# Fitting a nanobody to the GCN5 bromodomain

The starting design is a 120-residue nanobody set against the bromodomain of the histone acetyltransferase GCN5 from Debaryomyces hansenii. All structures and outcomes here come from computed predictions, not from measurements.

Target sequence: PKRGPHYNFMVTLLSELTNHPSAWPFSTPVNKEEVGDYYDVIKEPMDLSTMESKLENDKYDSFDQFLYDARLIFNNCRSYNADSTTYFKNATKLEKFMNNKIKDS

Starting nanobody: QVQLQESGGGLVQPGGSLRLSCAASGFTFSSSNMYWVRQAPEKGLEWVSTIRHNGGTTYYKDSVKGRFTVSRDNAKNTLYLQMNSLKPEDAAQYYCATPSEGIRSPLGYRGQGTQVTVSS

Co-folded model of the target and the binder:
């Protein structure tokens, strides 16, 4: 197979992230028509559906590239939203979940 | 409980001005991004303007840039939209909005809205 050594882990991890209770804000790209300033504030947007597409199209040559995109999701959220919001808190919860899964592997 | 109450709408001639207000309660206003959105008949919600919580930076839909000014008074928990040089295409129900802890949309909470009508 053409897939790298971490492909199966990335597939599993992305599935677990997507199904996590805190993942709902990050499932799809932010709608510019509803949050019109988002793409002026956030220069490297990312979301779980985009990661899934990239994984399916073999765009991750390494686990580090996968982690870079996942961290974009969390860091963009915390950069755009105030720390008192559910969105900010969900990003932190999901990141902690991801880090624990990586540590346990 | 988050509460948002818009006011200041009305009927105005093309080229006229209106100032909208949004009274907010039930959340920490000073720490929240605040948004103006609008909805014309048979259309979806359209983002108009944002004023951010950190530093108060403002952003505008291109079609209203230079004509509309968003501002906030954190001491009064009030958001404003100064609308100048109004055009028929600006006619809509205007809502202020803020994110919600329990809703999937970044614009979770909206008030009842205030109607802006621009006569031809």

Numbering is sequential along each chain and follows no antibody scheme. In CDR1, Asn33 and Tyr35 hydrogen-bond to target Tyr80. In CDR2, Thr50, Arg52 and Tyr59 gather around target Asp37, with Arg52 forming a salt bridge, and framework Trp47 lies alongside. CDR3 reaches target Trp24, Val35, Thr86 and Tyr87. Each trial mutates the best design so far, called the parent, and is compared with it.

## Trial 1

CDR3 receives aspartate in place of Glu101 and tyrosine in place of Pro106. The old residues touch target Thr86 and Val35, respectively.

The design ranks far higher and becomes the parent. Asp101 hydrogen-bonds to target Thr86, while Tyr106 settles among target Val30, Val35, Tyr80 and Tyr87 and hydrogen-bonds to Asn81. Filling this hydrophobic pocket plausibly helps, but the two mutations' contributions cannot be separated here.

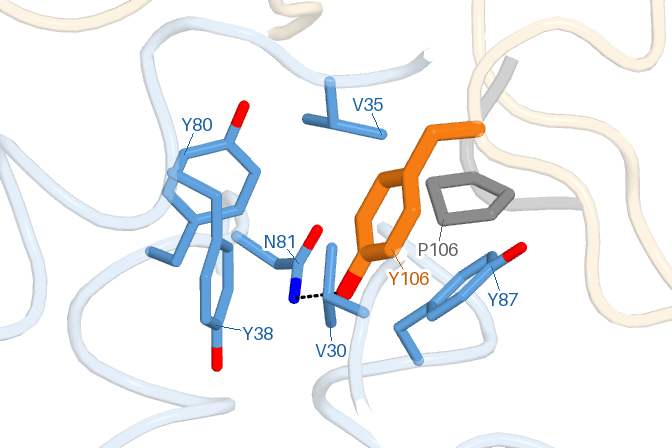
Tyrosine (new side chain, orange) in place of Pro106 (old, gray), with target residues including Val30, Val35, Tyr80 and Tyr87 in blue. These views use one predicted model apiece and draw its polar contacts as dashes; only those that persist from model to model count as bonds in the text.

## Trial 2

Leucine goes in place of Arg104, a CDR3 residue that rests against target Trp24 and Pro25 and hydrogen-bonds to Pro25, Thr28 and Pro29, mostly through their backbone.

This is predicted to weaken binding greatly, so the parent stays. The nanobody shifts, and Leu104 lies against target Val35 and Tyr87. Leucine's side chain cannot donate hydrogen bonds, which may release CDR3 from its earlier position.

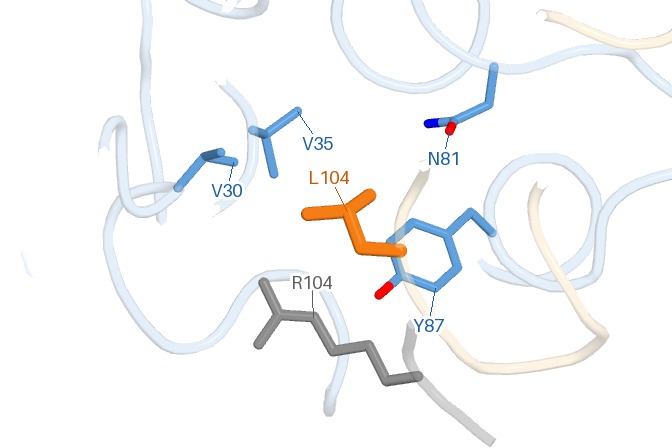
Leucine in place of Arg104 near target Val35 and Tyr87, with the old binder laid onto the new pose.

## Trial 3

Valine is tried in place of Phe29, a CDR1 residue with no lasting hold on the target.

The variant ranks higher, and Val29 is carried forward. Valine makes no consistent contact either, and binder Arg104 loses its hydrogen bonds to target Thr28. The contacts do not explain the gain.

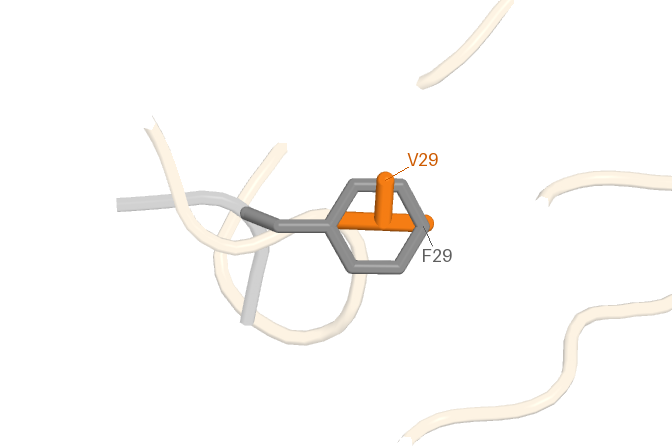
Valine in place of Phe29, with no target residue near enough to draw.

## Trial 4

The mutation is asparagine in place of binder Tyr35, which leans on target Val35 and hydrogen-bonds to target Tyr80.

It is predicted to destabilize the complex severely and is dropped. Asn35 keeps neither contact, and hydrogen bonds from binder Thr50 to target Asp37 and from binder Arg52 to target Ser79 also disappear. Asparagine is probably too short to span the gap and support its neighbors.

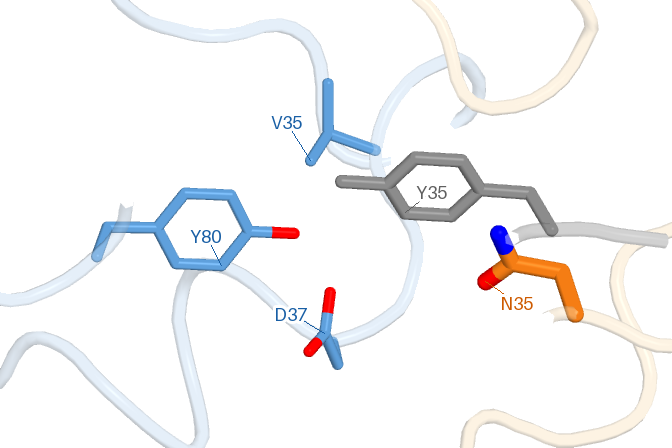
Asparagine in place of Tyr35, beside target Val35, Asp37 and Tyr80.

## Trial 5

Tryptophan goes in place of Tyr106, whose ring sits among target Val30, Val35, Tyr80 and Tyr87.

The design ranks lower, so tyrosine stays. Trp106 keeps most of these neighbors but touches target Asn81 instead of Tyr80. An aromatic ring alone seems insufficient, as the larger indole may fit the pocket less well.

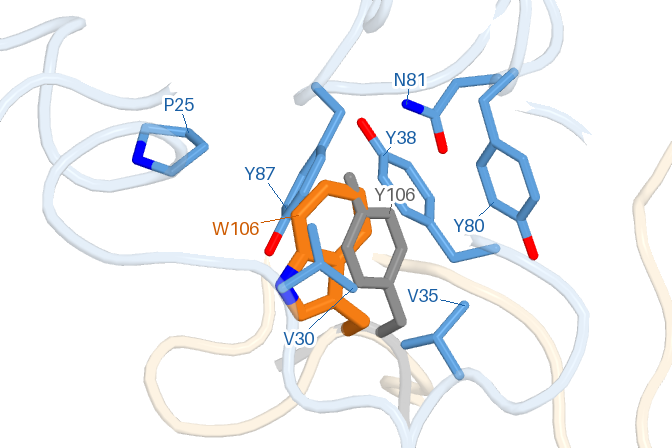
Tryptophan in place of Tyr106, among target Val30, Val35, Tyr80, Asn81 and Tyr87.

## Trial 6

CDR2 receives asparagine in place of Tyr59, which lies across target Asp37, Asp40 and Val41.

Binding is predicted to weaken, and the mutation is set aside. Asn59 reaches only target Asp37, which loses its salt bridge with binder Arg52. The broad ring may both cover this surface and steady the charged pair.

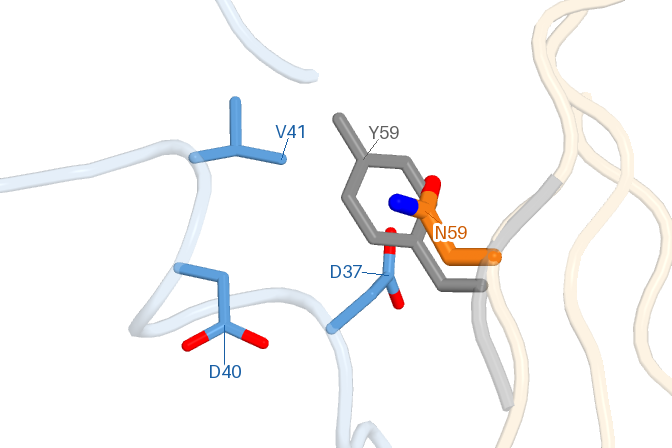
Asparagine in place of Tyr59, facing target Asp37, Asp40 and Val41.

## Trial 7

Phenylalanine is tried in place of Tyr59, removing the hydroxyl from the ring that covers target Asp37, Asp40 and Val41.

The mutation is predicted to be harmless but brings no clear gain, so the parent stands. Phe59 covers the same residues, and elsewhere binder Arg104 regains a hydrogen bond to target Thr28. Taken with the asparagine result, this suggests that the ring matters more than its hydroxyl.

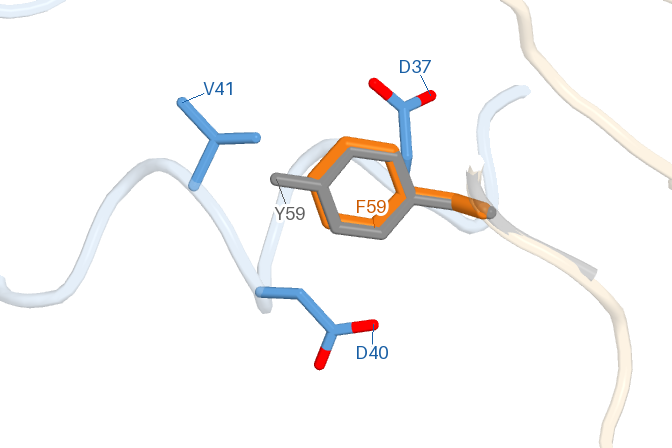
Phenylalanine in place of Tyr59, facing target Asp37, Asp40 and Val41.

## Trial 8

This trial puts threonine in place of Tyr106, the occupant of the pocket formed by target Val30, Val35, Tyr80 and Tyr87.

It ranks lower and is not kept. Thr106 touches target Val35 and hydrogen-bonds to the Glu34 backbone, while the backbone of binder Ser100 bonds to target Tyr87. These polar contacts apparently do not repay the loss of a buried ring.

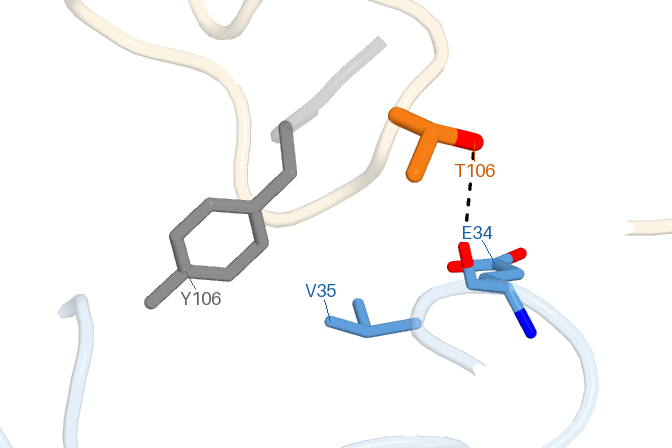
Threonine in place of Tyr106 near target Glu34 and Val35, with the old binder laid onto the new pose.

## Trial 9

CDR1 receives glutamine in place of Ser32, which makes no consistent contact with the target.

The mutation is predicted to be helpful and joins the parent. Gln32 hydrogen-bonds to target Ser84. Its longer side chain probably reaches a polar loop that serine cannot.

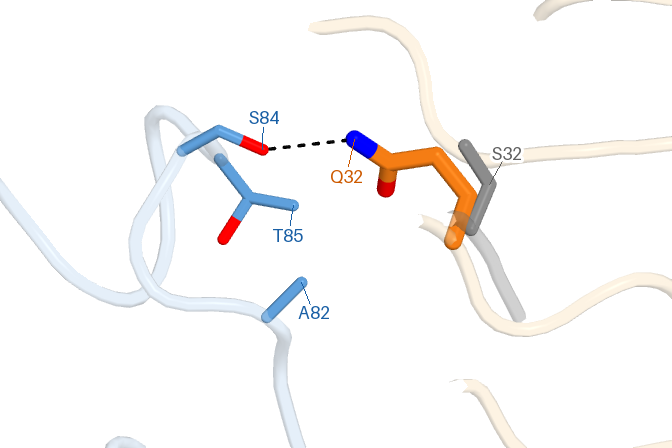
Glutamine in place of Ser32, near target Ala82, Ser84 and Thr85.

## Trial 10

Serine goes in place of Ile103, a CDR3 residue that has no persistent target contact in the current parent.

The two designs rank about level, and isoleucine stays. The backbones of binder Ser103 and Arg104 now hydrogen-bond to target Tyr87, Arg104 meets target Pro25, and binder Ser105 bonds to target Glu34. Added hydrogen bonds need not help, perhaps because they replace bonds to water.

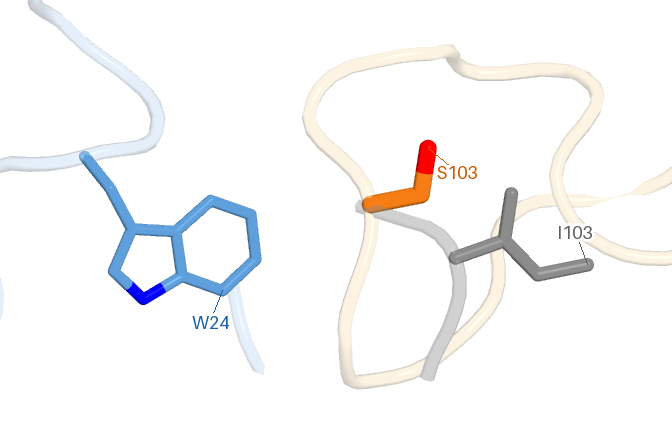
Serine in place of Ile103, with target Trp24.

## Trial 11

Aspartate in place of Asn33 is paired with methionine in place of Tyr106. Asn33 hydrogen-bonds to the backbone of target Tyr80, while Tyr106 fills its pocket and bonds through its own backbone to target Tyr87.

The pair ranks far lower and is discarded. The nanobody moves, leaving Asp33 grazing target Tyr80 and Met106 against target Glu34. Binder Gln32, Tyr35 and Trp47 also lose contacts. Aspartate's inability to donate a side-chain hydrogen bond may contribute, as may the vacated pocket.

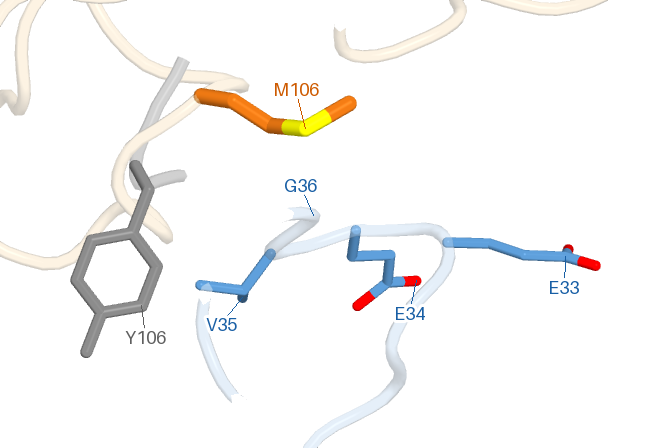
Methionine in place of Tyr106 near target Glu33, Glu34, Val35 and Gly36, with the old binder laid onto the new pose.

## Trial 12

Asparagine is tried in place of Tyr106, which contacts target Val30, Val35, Tyr80 and Tyr87.

The change is predicted to destabilize the complex, leaving the parent as it is. Asn106 only brushes target Tyr87, and binder Arg104 comes away from target Trp24. A small amide seems poorly matched to walls of valines and aromatic rings.

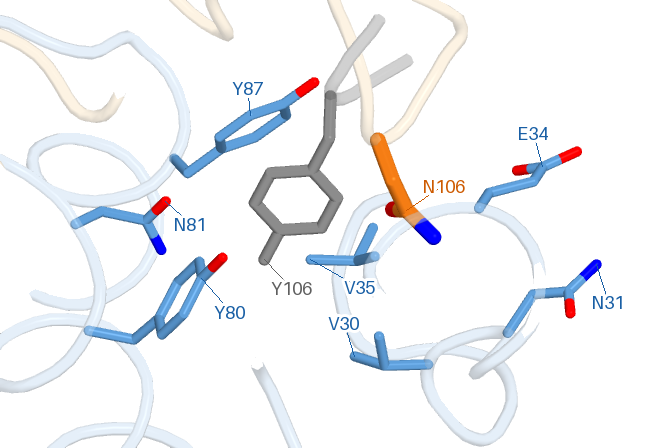
Asparagine in place of Tyr106, with target Val30, Val35, Tyr80 and Tyr87.

## Trial 13

Threonine again goes in place of Tyr106, now in the parent carrying Gln32. The tyrosine occupies the same pocket, with a backbone hydrogen bond to target Tyr87.

This variant ranks lower and is dropped. Thr106 hydrogen-bonds to target Glu34, while binder Tyr35, Trp47 and Pro99 lose contacts. The same result in two parents supports the inference that threonine is too small here.

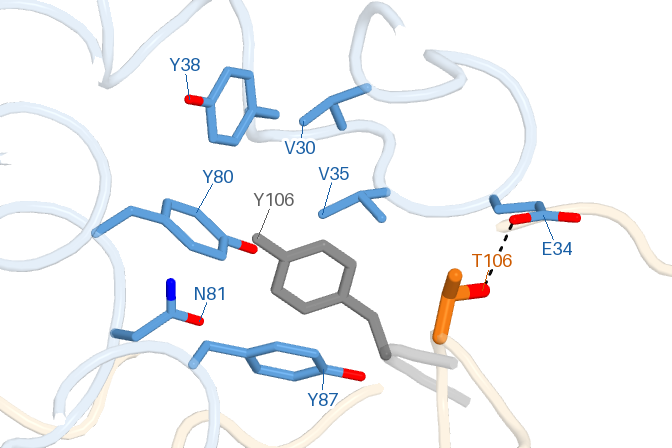
Threonine in place of Tyr106, with target Val30, Glu34, Val35, Tyr80 and Tyr87.

## Trial 14

CDR3 receives proline in place of Arg104, which touches target Trp24, and asparagine in place of the pocket residue Tyr106.

Together they are predicted to be very harmful, and neither is kept. Pro104 merely skims target Glu34 and Tyr87, Asn106 finds no regular partner, and binder Tyr35, Arg52 and Ser105 lose contacts. The drop exceeds that for Asn106 alone, suggesting an added cost from removing arginine or constraining the loop with proline.

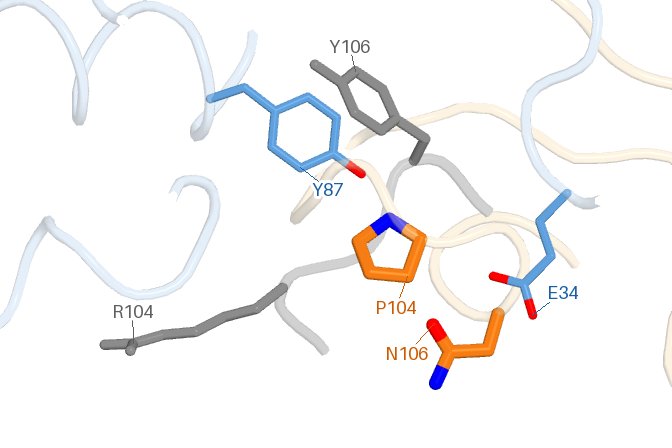
Proline in place of Arg104 and asparagine in place of Tyr106 near target Glu34 and Tyr87, with the old binder laid onto the new pose.

## Trial 15

Glutamine in place of Tyr59 comes with methionine in place of Arg104. The tyrosine covers target Asp37, Asp40 and Val41, and the arginine meets target Trp24.

Predicted binding weakens sharply, so the parent remains. Gln59 touches only target Val41, and Met104 lies against target Val35, Tyr80 and Tyr87. Binder Arg52 loses its salt bridge, as it does in trial 6. Both positions have proved sensitive alone, so either mutation or both could be responsible.

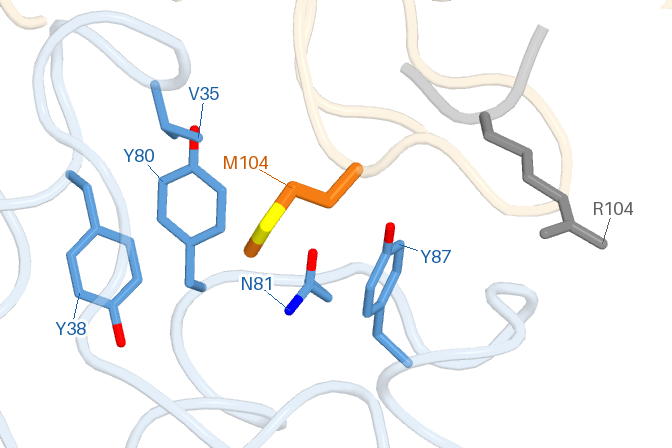
Methionine in place of Arg104 near target Val35, Tyr80 and Tyr87, with the old binder laid onto the new pose.

## Trial 16

The sole mutation is methionine in place of Tyr106, whose neighbors are target Val30, Val35, Tyr80 and Tyr87.

The design ranks lower and is set aside. Met106 retains contact with target Val35 and Tyr87, including the backbone hydrogen bond, but misses Val30 and Tyr80. A flexible hydrophobic chain seems to fill the pocket only partly. The larger drop in trial 11 suggests that Asp33 adds harm there.

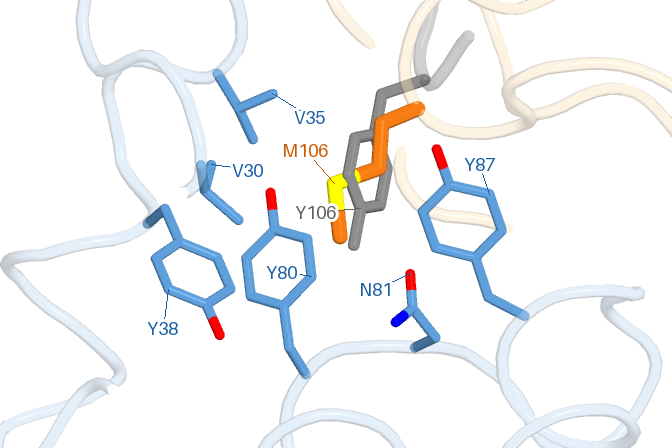
Methionine in place of Tyr106, with target Val30, Val35, Tyr80 and Tyr87.

## Trial 17

Proline in place of Arg104 is combined with lysine in place of Tyr106. The old residues contact target Trp24 and the hydrophobic pocket, respectively.

The combination ranks far lower and is not carried forward. Pro104 still meets target Trp24, but Lys106 scarcely reaches target Glu34 and Tyr87, and binder Ser105 and Leu107 lose contacts. Burying lysine's charge would probably be costly, though its effect cannot be separated from proline's.

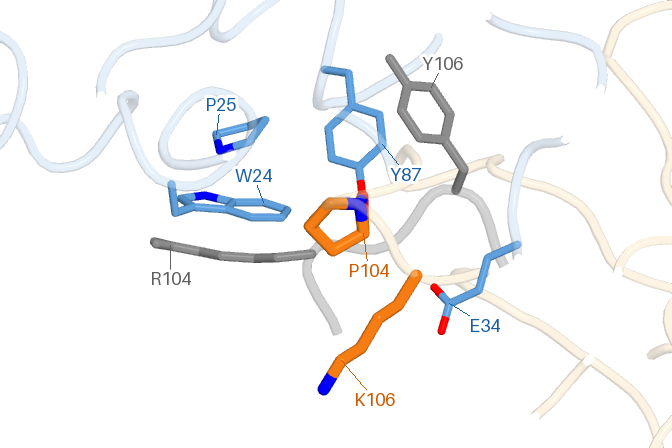
Proline in place of Arg104 and lysine in place of Tyr106 near target Trp24, Pro25, Glu34 and Tyr87, with the old binder laid onto the new pose.

## The best design and what the target wants

The best design comes from trial 9: QVQLQESGGGLVQPGGSLRLSCAASGFTVSSQNMYWVRQAPEKGLEWVSTIRHNGGTTYYKDSVKGRFTVSRDNAKNTLYLQMNSLKPEDAAQYYCATPSDGIRSYLGYRGQGTQVTVSS

It carries Val29, Gln32, Asp101 and Tyr106, ranks far higher than the start, and has a confidently predicted interface.

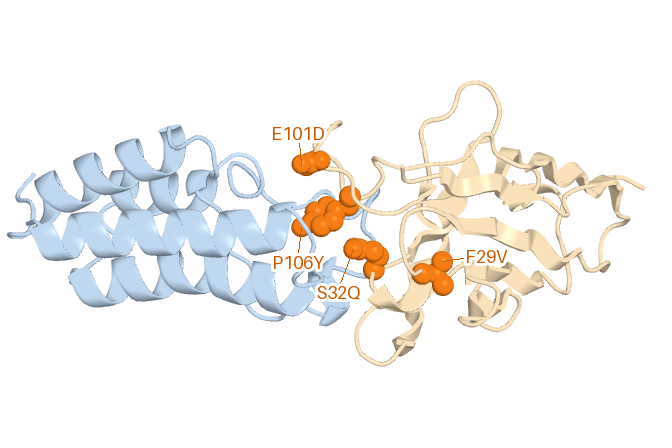
The whole final complex, with the target pale blue, the binder pale orange and the side chains that differ from the start as orange spheres.

The predictions favor tyrosine at binder position 106, filling the pocket of target Val30, Val35, Tyr80 and Tyr87. Shape appears to matter as well as hydrophobicity, since tryptophan and methionine rank lower, as do threonine and asparagine. They also favor arginine at position 104, beside target Trp24. Every design lacking it ranks far lower, although only leucine is tested alone.

Around target Asp37 and Tyr80, the predictions favor a long-reaching tyrosine at binder position 35 and an aromatic ring, tyrosine or phenylalanine, at 59. Binder Trp47, Thr50 and Arg52 also carry this part of the modelled interface but are never varied. Polar side chains suit the nearby target residues: binder Gln32 reaches target Ser84, and binder Asp101 bonds to target Thr86, though its own benefit is not isolated. Binder Val29 is favored for reasons the contacts do not reveal, and position 103 accepts isoleucine or serine.

The predictions argue against shrinking or enlarging the ring at 106, trading the rings at 35 and 59 for small amides, replacing Arg104 with a nonpolar residue and, less certainly, putting aspartate at binder position 33.